# Lab notebook: a three-helix minibinder against a DUF6714 family protein

The target is a DUF6714 family protein from Verrucomicrobium, possibly one domain of it. The binder is a 92-residue minibinder. Structures and outcomes here are computed: each shift in binding, up or down, is a prediction that no experiment has confirmed.

Target sequence: MSSPSPERITEFRARSNDGVVMGDAEIPAPGEQRAQQIIEMIDAAFSRVTLGNGIGLHQAQGLDDYADERTCAALRAKDEKADWHRIDRNTLNACHSSLSFFDGEGMRFHLPAFLIASLLQDEDYGTIYRLTDLSSHNLEKFKLLDLAQRESVRCYIHHLTNSPDCRIKQKEAVQALAYWSLPAP

Starting binder sequence: MEEEVEALIELVDFIIEYAEENEGDIGNPIYIDLFFLLQNDPEFANLFQEAIKAMVEFEENEEDEELEEEVEELKDEIMEIFLEFLKERKKQ

Computed backbone of the complex, before any changes:
């Protein structure tokens, strides 16, 4: 498999950002430049991940809505399974509760989409709270992440918790950063 | 794994509470310095992981006085390094 394609991440960003492009004369603020570096890191770390047998995006939202197994199977049938870059912003917004209902494969496949959308939109879809919840139930969702994937998540958490707008309590942020700084158990 | 995460949380709480009690108000976010050492000092990171392992083993064998001493010695060593780092940061 080749390195991540710039076209794939460019398309995803356009879907997430309404296609607005900064002009050549604009210089990004330092925080925007940091966010762009983290986006590239996330894309590199997750670029080849597929859904496999994981829970799909609409499937997970169906679970939150108490849909029966037949309905959830129908929802999964239409979910993106091969390339998380194809998931658009409106779908992520409509399915933001899905972060609570993924299994390990589902989380590994969808997490990069939510991380990047969070960095581009200045709004929190609950992603930071999922990453800073150190309960064993929640952490099981991240067991499949490899070292590069974990490092990109750590950088994301560090970036958001250093923001003056951070809503995560300082102690919770430190505990989470310590966890994400160590190798997976 | 659940035991390791619980030990990690306990160790982080211990480090922060100890630093606040022993150095008072040091004027900067303690957690940034803890994170910096975990990322950039492999020997500190190894001590941190060894302490977590020892704490988990002690929880499984609470009568073992050697494990209790090992946990206390690792915590003391961690705090010696961490408090020294905080003091050097203040001088700068």
């Amino acid at each position: 498999m080749s390195s991540p394609s710039p076209e794939r991440i460019t398309e995803f960003r356009a879907r997430s950002n309404d296609g607005v492009v900064m002009g050549d004369a604009e210089i990004p603020a330092p925080g925007e430049q940091r966010a762009q570096q983290i986006i590239e890191m996330i894309d590199a770390a997750f670029s080849r991940v597929t859904l496999g047998n994981g829970i799909g995006l609409h499937q997970a939202q169906g679970l939150d809505d108490y849909a029966d197994e037949r309905t959830c199977a129908a929802l999964r049938a239409k979910d993106e399974k091969a390339d998380w870059h194809r998931i658009d912003r409106n779908t992520l917004n409509a399915c933001h509760s899905s972060l609570s209902f993924f299994d390990g494969e589902g989380m590994r496949f969808h997490l990069p989409a939510f991380l990047i959308a969070s960095l581009l939109q200045d709004e929190d879809y609950g992603t930071i709270y999922r990453l800073t919840d150190l309960s064993s139930h929640n952490l099981e969702k991240f067991k499949l992440l490899d070292l590069a994937q974990r490092e990109s998540v750590r950088c994301y958490i560090h970036h958001l918790t250093n923001s003056p707008d951070c809503r995560i309590k300082q102690k919770e942020a430190v505990q989470a950063l310590a966890y994400w700084s160590l190798p997976a158990p | 794994m659940e035991e390791e995460v619980e030990a990690l949380i306990e160790l982080v709480d211990f480090i922060i509470e100890y630093a606040e009690e022993n150095e008072g108000d040091i004027g900067n976010p303690i957690y940034i310095d803890l994170f910096f050492l975990l990322q950039n000092d492999p020997e500190f990171a190894n001590l941190f992981q060894e302490a977590i392992k020892a704490m988990v083993e002690f929880e499984e064998n609470e009568e073992d006085e050697e494990l209790e001493e090992e946990v206390e010695e690792l915590k003391d060593e961690i705090m010696e390094i961490f408090l020294e780092f905080l003091k050097e940061r203040k001088k700068q």

The starting design sets three helices against the target. In binder helix 1, Val5 and Ile9 reach target Leu134, Leu8 covers target Ala178 and Tyr179, Val12 lies on target Gln175, and Asp13 forms a salt bridge with target Lys171. In helix 2, Tyr31 covers target Gln170 and Val174, Phe35 sits among target Arg154, His158 and Leu177, and Gln39 hydrogen-bonds to target Arg154. In helix 3, Phe48 and Gln49 rest on target Leu182. The site is therefore mixed: a greasy strip with charged and polar groups around it. This design is the first parent, and each variant is compared with the best design so far.

## 1. Asparagine 28 to aspartate

The mutation of asparagine 28 to aspartate and its consequence for complex formation with the target: no difference is predicted. The parent stays.

Asn28, in binder helix 2, has no steady target contact. Asp28 only grazes target Gln170, while the pose shifts and binder Leu8 gains contact with target Leu182. A residue at the edge of the interface probably has little leverage, whichever of these two side chains it carries.

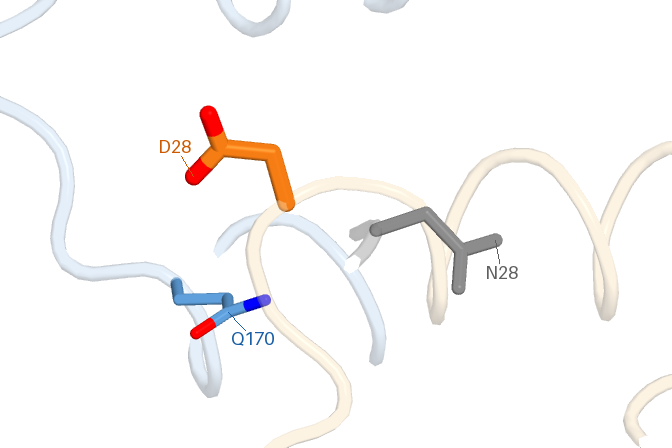
Asparagine 28 to aspartate near target Gln170, with the old side chain in gray, the new one in orange and the target in blue; the old binder is laid onto the new pose. Each close-up shows one of several predicted models, with close polar atoms joined by dashes; the text follows the consensus of the predictions, so the two can differ.

## 2. Leucine 8 to valine and phenylalanine 35 to glutamate

Leucine 8 to valine, together with phenylalanine 35 to glutamate, and binding to the target: the predicted direction is upward. This variant becomes the parent.

Val8 keeps Leu8's contacts with target Ala178 and Tyr179. At position 35, in helix 2, the aromatic ring leaves target Arg154 and His158; Glu35 hydrogen-bonds to target Asn162 and still touches target Leu177. The pose moves too, bringing binder Phe48 onto target Ala178. A polar side chain plausibly suits the neighborhood of Asn162, but the two mutations are not separated here.

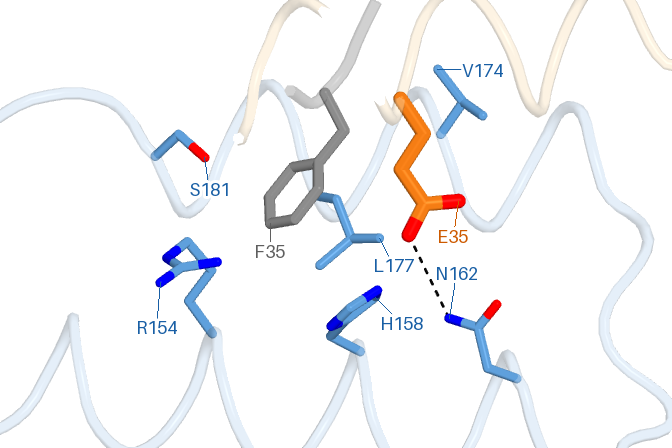
Phenylalanine 35 to glutamate, with target Arg154, His158, Asn162, Val174, Leu177 and Ser181.

## 3. Glutamate 2 to aspartate

For the variant with glutamate 2 changed to aspartate, predicted target affinity versus the parent is similar. The parent stays.

Glu2, near the start of helix 1, hydrogen-bonds to target Ser136 and lies against it. The shorter Asp2 keeps the hydrogen bond but loses the broader contact. Elsewhere, binder Phe36 picks up target Glu11, Phe12 and Arg15. Retaining the acid, and with it the hydrogen bond, may be why little changes.

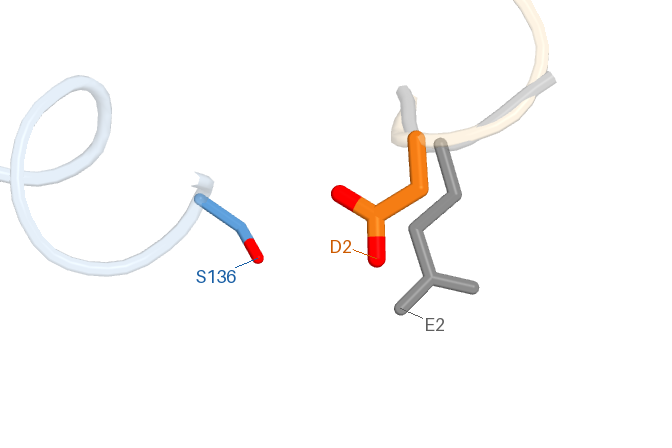
Glutamate 2 to aspartate beside target Ser136, with the old binder laid onto the new pose.

## 4. Valine 12 to isoleucine

Valine 12 to isoleucine and its consequence for complex formation with the target: a predicted gain. This variant becomes the parent.

Position 12 is in helix 1, and both side chains lie on target Val174 and Gln175. Around it, Glu35 gains contact with target Val174, while Val8 loses its firm hold on target Ala178 and Tyr179, and Leu38 loses target Ala178. Isoleucine's slightly larger greasy side chain may cover Val174 better, though the contact list itself barely distinguishes the two.

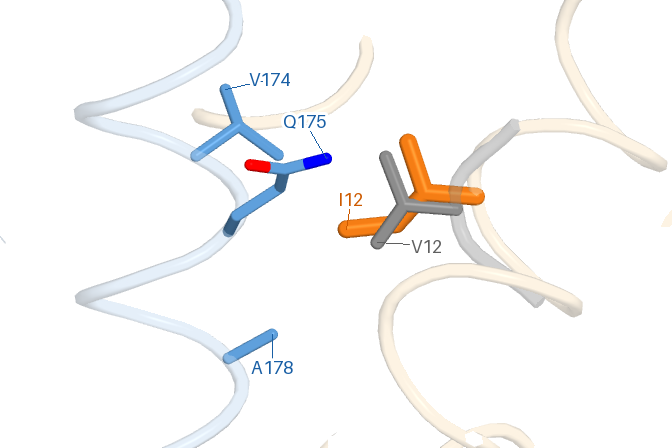
Valine 12 to isoleucine, with target Val174, Gln175 and Ala178.

## 5. Glutamate 2 to lysine and valine 5 to phenylalanine

Glutamate 2 to lysine with valine 5 to phenylalanine, and binding to the target: the predicted direction is steeply downward. The parent stays.

In the parent, Glu2 lightly touches target Ser136 and Val5 lies against target Leu134 and Tyr179. The variant has no reliable modelled pose, so its new contacts cannot be read. Phenylalanine may be too bulky for Val5's place, but the reversed charge at position 2 arrives with it, and the pair cannot be untangled here.

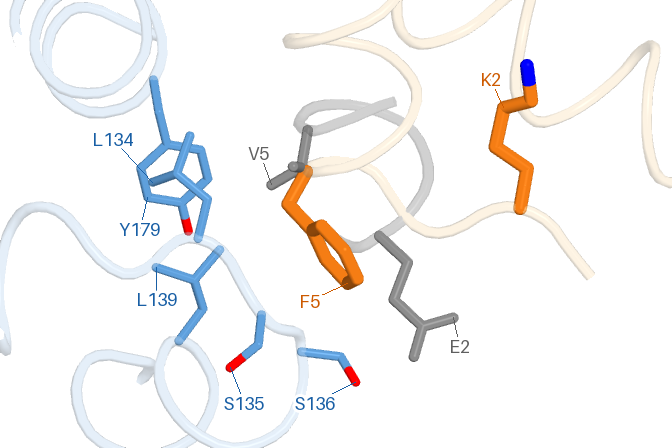
Valine 5 to phenylalanine and glutamate 2 to lysine, with target Leu134, Ser135, Ser136, Leu139 and Tyr179.

## 6. Asparagine 28 to histidine and glutamate 35 to tryptophan

For the variant with asparagine 28 changed to histidine and glutamate 35 to tryptophan, predicted target affinity versus the parent is far lower. The parent stays.

Asn28 has no steady contact to lose. Glu35 lies against target Val174 and Leu177, and the model of the variant no longer places either new side chain dependably. Tryptophan's bulk and lost charge are the likelier trouble, but this is an inference, since histidine 28 is not tested alone.

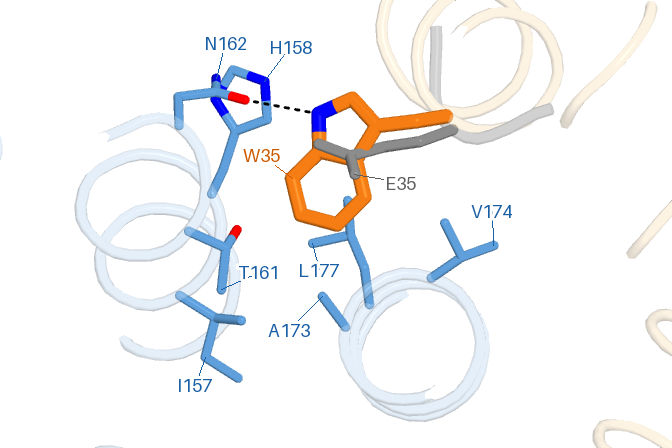
Glutamate 35 to tryptophan, with target Ile157, His158, Thr161, Asn162, Ala173, Val174 and Leu177.

## 7. Valine 8 to alanine

Valine 8 to alanine and its consequence for complex formation with the target: a large predicted loss. The parent stays.

Val8, in helix 1, makes only light contacts with target Gln175, Ala178, Tyr179 and Leu182. With Ala8, the predicted complex loses its defined arrangement. Alanine offers less greasy surface, which may matter here, yet such slight contacts do not explain a fall of this size.

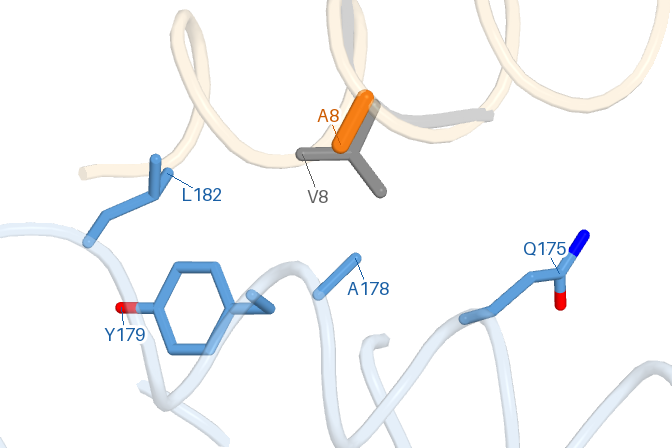
Valine 8 to alanine, with target Gln175, Ala178, Tyr179 and Leu182; the variant is laid onto the earlier design's pose.

## 8. Glutamine 49 to serine

Glutamine 49 to serine and binding to the target: the predicted direction is upward. This variant becomes the parent.

Gln49, in helix 3, hydrogen-bonds to the backbone of target Ser181 and covers target Leu182. Ser49 gives up that hydrogen bond and only brushes target Leu182 and Pro183. On paper this is a loss of contact, so the contacts do not explain the gain.

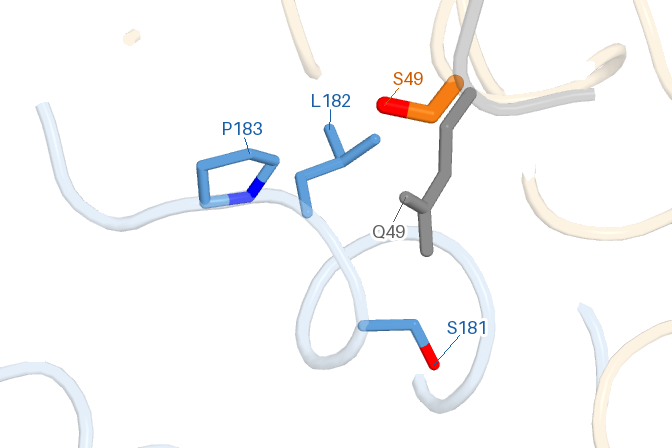
Glutamine 49 to serine, with target Ser181, Leu182 and Pro183.

## 9. Glutamate 4 to proline and aspartate 13 to isoleucine

For the variant with glutamate 4 changed to proline and aspartate 13 to isoleucine, predicted target affinity versus the parent is far lower. The parent stays.

Both positions are in helix 1. Glu4 skims target Tyr179 and Leu182, while Asp13 forms the salt bridge with target Lys171. The variant yields no trustworthy pose. Isoleucine cannot pair with lysine's charge, and proline tends to disturb helices; either could plausibly contribute, and the pair does not say which dominates.

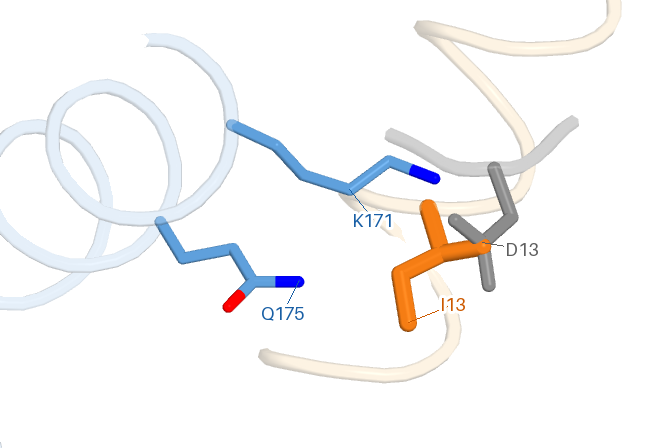
Aspartate 13 to isoleucine, with target Lys171 and Gln175.

## 10. Aspartate 13 to tryptophan and tyrosine 31 to glutamate

Aspartate 13 to tryptophan, with tyrosine 31 to glutamate, and its consequence for complex formation with the target: a large predicted loss. The parent stays.

Asp13 again gives up its salt bridge with target Lys171. Tyr31, in helix 2, covers target Gln170, Lys171 and Val174 in the parent; Glu31 replaces that aromatic surface with a charge. No dependable placement emerges. Losing the acid at 13 and the ring at 31 may both hurt, but their shares are unknown.

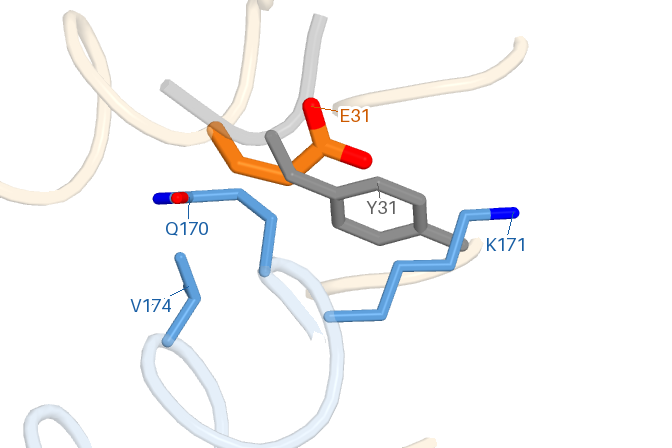
Tyrosine 31 to glutamate, with target Gln170, Lys171 and Val174.

## 11. Leucine 38 to tyrosine

Leucine 38 to tyrosine and binding to the target: the predicted direction is steeply downward. The parent stays.

Leu38, in helix 2, makes faint contacts with target Val174 and Ala178. With Tyr38, the binder is no longer modelled in a settled position. Tyrosine is larger and carries a polar hydroxyl, so it may not fit where leucine does.

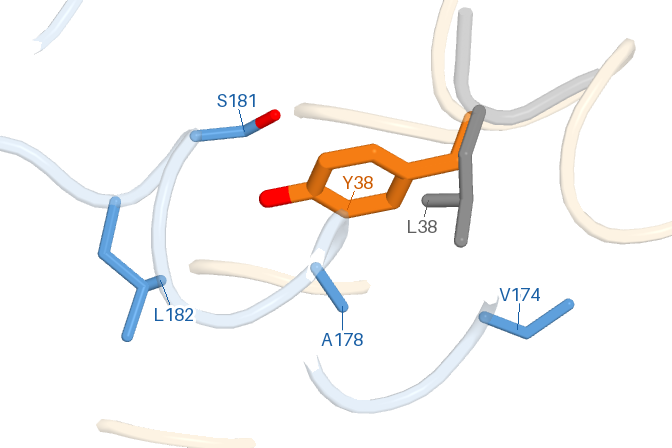
Leucine 38 to tyrosine, with target Val174, Ala178, Ser181 and Leu182.

## 12. Methionine 1 to aspartate and glutamine 39 to methionine

For the variant with methionine 1 changed to aspartate and glutamine 39 to methionine, predicted target affinity versus the parent is lower. The parent stays.

Met1 leaves target Leu139, and Asp1 merely grazes target Tyr179. Gln39, in helix 2, hydrogen-bonds to target Arg154 and Ser181; Met39 touches Arg154 and His158 without those bonds. New contacts by Glu4, Glu35 and Leu38 do not compensate. Losing greasy contact at one position and polar bonds at the other is a plausible cause, with the shares unresolved.

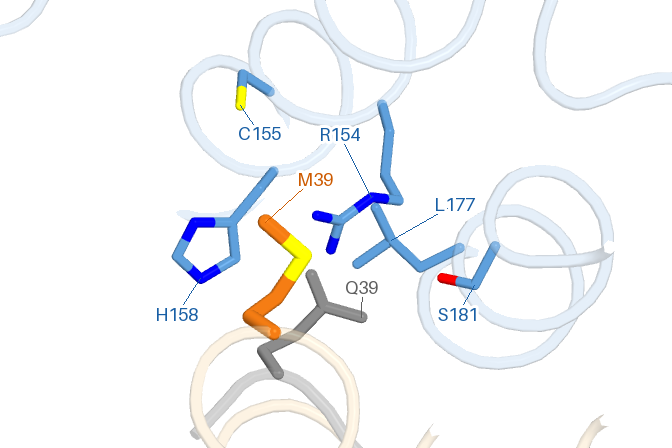
Glutamine 39 to methionine, with target Arg154, Cys155, His158, Leu177 and Ser181.

## 13. Tyrosine 31 to phenylalanine and glutamate 35 to aspartate

Tyrosine 31 to phenylalanine, with glutamate 35 to aspartate, and its consequence for complex formation with the target: a large predicted loss. The parent stays.

Phe31 keeps every listed contact of Tyr31: target Gln170, Lys171 and Val174. Asp35 keeps the charge but loses Glu35's hydrogen bond to target Asn162, and only lightly meets His158, Asn162, Val174 and Leu177. The shorter acid may reach less well, though the missing tyrosine hydroxyl cannot be excluded.

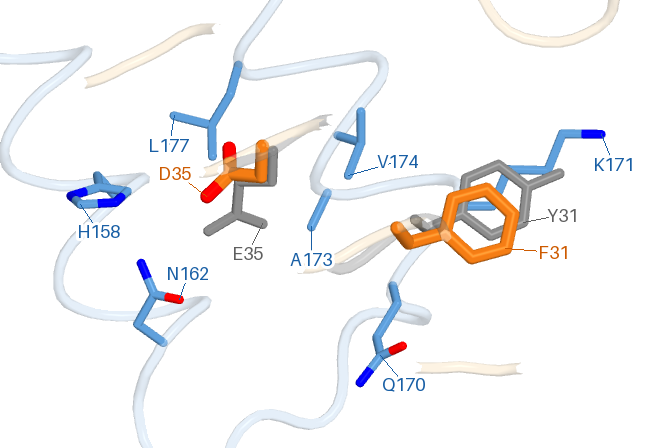
Glutamate 35 to aspartate and tyrosine 31 to phenylalanine, with target His158, Asn162, Gln170, Lys171, Ala173, Val174 and Leu177.

## 14. Isoleucine 12 to methionine

Isoleucine 12 to methionine and binding to the target: the predicted direction is downward. The parent stays.

Met12 still lies on target Val174 and Gln175, as Ile12 does. Leu38 gains target Ala178, while Gln39 loses target Leu177. Methionine is greasy but more flexible, which may make it a poorer fit than isoleucine; the direct contacts alone show no difference.

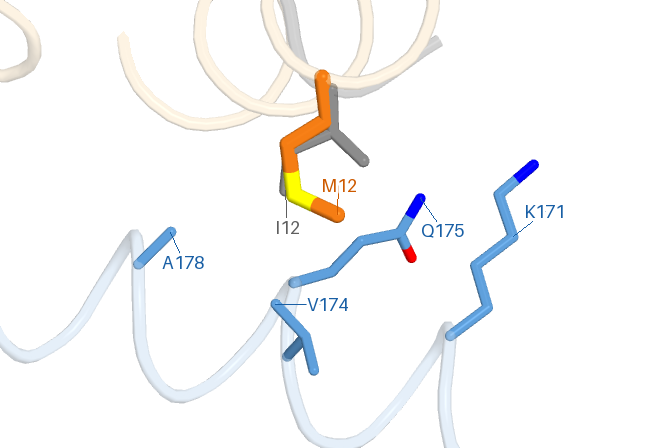
Isoleucine 12 to methionine, with target Lys171, Val174, Gln175 and Ala178.

## 15. Asparagine 28 to aspartate and lysine 53 to tyrosine

For the variant with asparagine 28 changed to aspartate and lysine 53 to tyrosine, predicted target affinity versus the parent is higher. This variant becomes the parent.

Asp28 again only skims target Gln170. Lys53, in helix 3, has no steady contact, whereas Tyr53 covers target Leu182 and Pro183 and hydrogen-bonds to the backbone of Pro183. Since aspartate 28 alone made no predicted difference in the starting design, tyrosine 53 is the likelier source of the gain, though it is not tested alone.

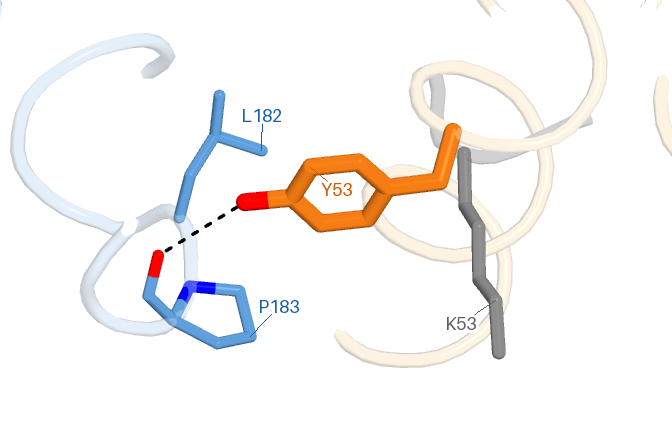
Lysine 53 to tyrosine, with target Leu182 and Pro183.

## 16. Glutamate 2 to lysine and isoleucine 9 to methionine

Glutamate 2 to lysine, with isoleucine 9 to methionine, and its consequence for complex formation with the target: no difference is predicted. The parent stays.

Lys2 touches target Ser136 as lightly as Glu2 does. Met9 makes fuller contact with target Gln175 than Ile9, and Tyr53 exchanges its hydrogen bond to the backbone of target Pro183 for one to that of Ala184. Both mutated positions touch the target only lightly in the parent, which may be why the pair is tolerated.

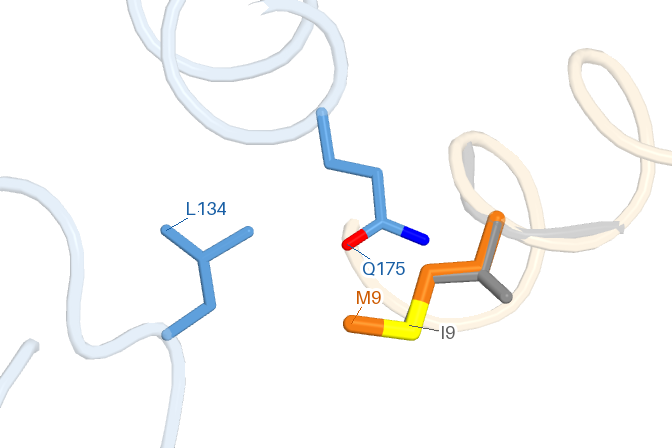
Isoleucine 9 to methionine, with target Leu134 and Gln175.

## 17. Isoleucine 9 to glutamine and isoleucine 12 to tyrosine

Isoleucine 9 to glutamine, with isoleucine 12 to tyrosine, and binding to the target: the predicted direction is steeply downward. The parent stays.

Ile9 lightly touches target Gln175, and Ile12 lies on target Val174 and Gln175. The variant has no well-defined pose. It puts a polar side chain at 9 and a bulky aromatic at 12, and either may be poorly suited to this greasy stretch of helix 1.

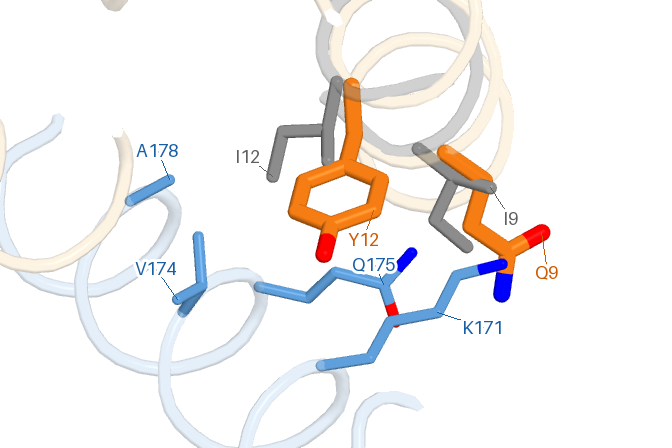
Isoleucine 12 to tyrosine and isoleucine 9 to glutamine, with target Lys171, Val174, Gln175 and Ala178.

## The best design

The best design is the parent set by the variant with aspartate 28 and tyrosine 53. It also carries valine 8, isoleucine 12, glutamate 35 and serine 49, and its predicted binding is far stronger than the starting design's.

Final binder sequence: MEEEVEAVIELIDFIIEYAEENEGDIGDPIYIDLEFLLQNDPEFANLFSEAIYAMVEFEENEEDEELEEEVEELKDEIMEIFLEFLKERKKQ

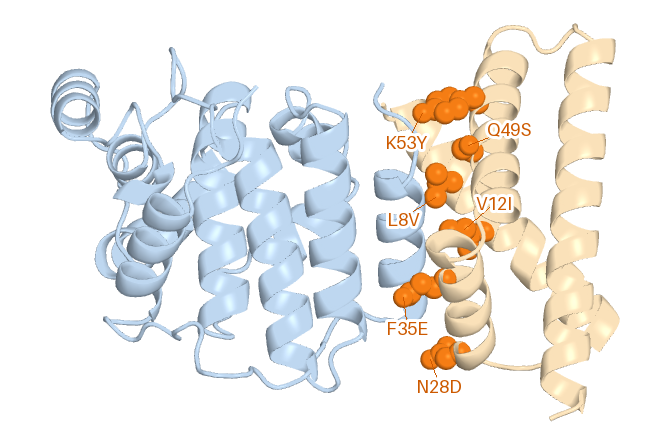
The whole final complex, with the target in pale blue, the binder in pale orange and the side chains that differ from the start as orange spheres.

## What this target wants from a binder

The predictions favor a greasy face on helix 1. Position 12 works best as isoleucine, ahead of valine and methionine, against target Val174 and Gln175. Position 8 needs more than alanine; valine serves. Val5 meets target Leu134 and Tyr179, and phenylalanine there is suspect but not isolated. Position 2 is forgiving: aspartate is tolerated, and so is lysine in the later parent. Asp13 is worth keeping opposite target Lys171, since both variants that remove it fall sharply, each with a second mutation.

On helix 2, the predictions favor glutamate at 35, near target Asn162 and Leu177; phenylalanine, tryptophan and aspartate all do worse, though always in paired comparisons. Tyr31 belongs over target Gln170, Lys171 and Val174, and Gln39 near target Arg154 and Ser181, with the same caution. Leu38 should not become tyrosine.

On helix 3, an aromatic at 53 that can also hydrogen-bond is favored beside target Leu182 and Pro183, and serine is preferred to glutamine at 49 for reasons the contacts do not reveal. Above all, avoid adding bulk to the packed helix faces or trading away well-placed polar partners for greasy ones.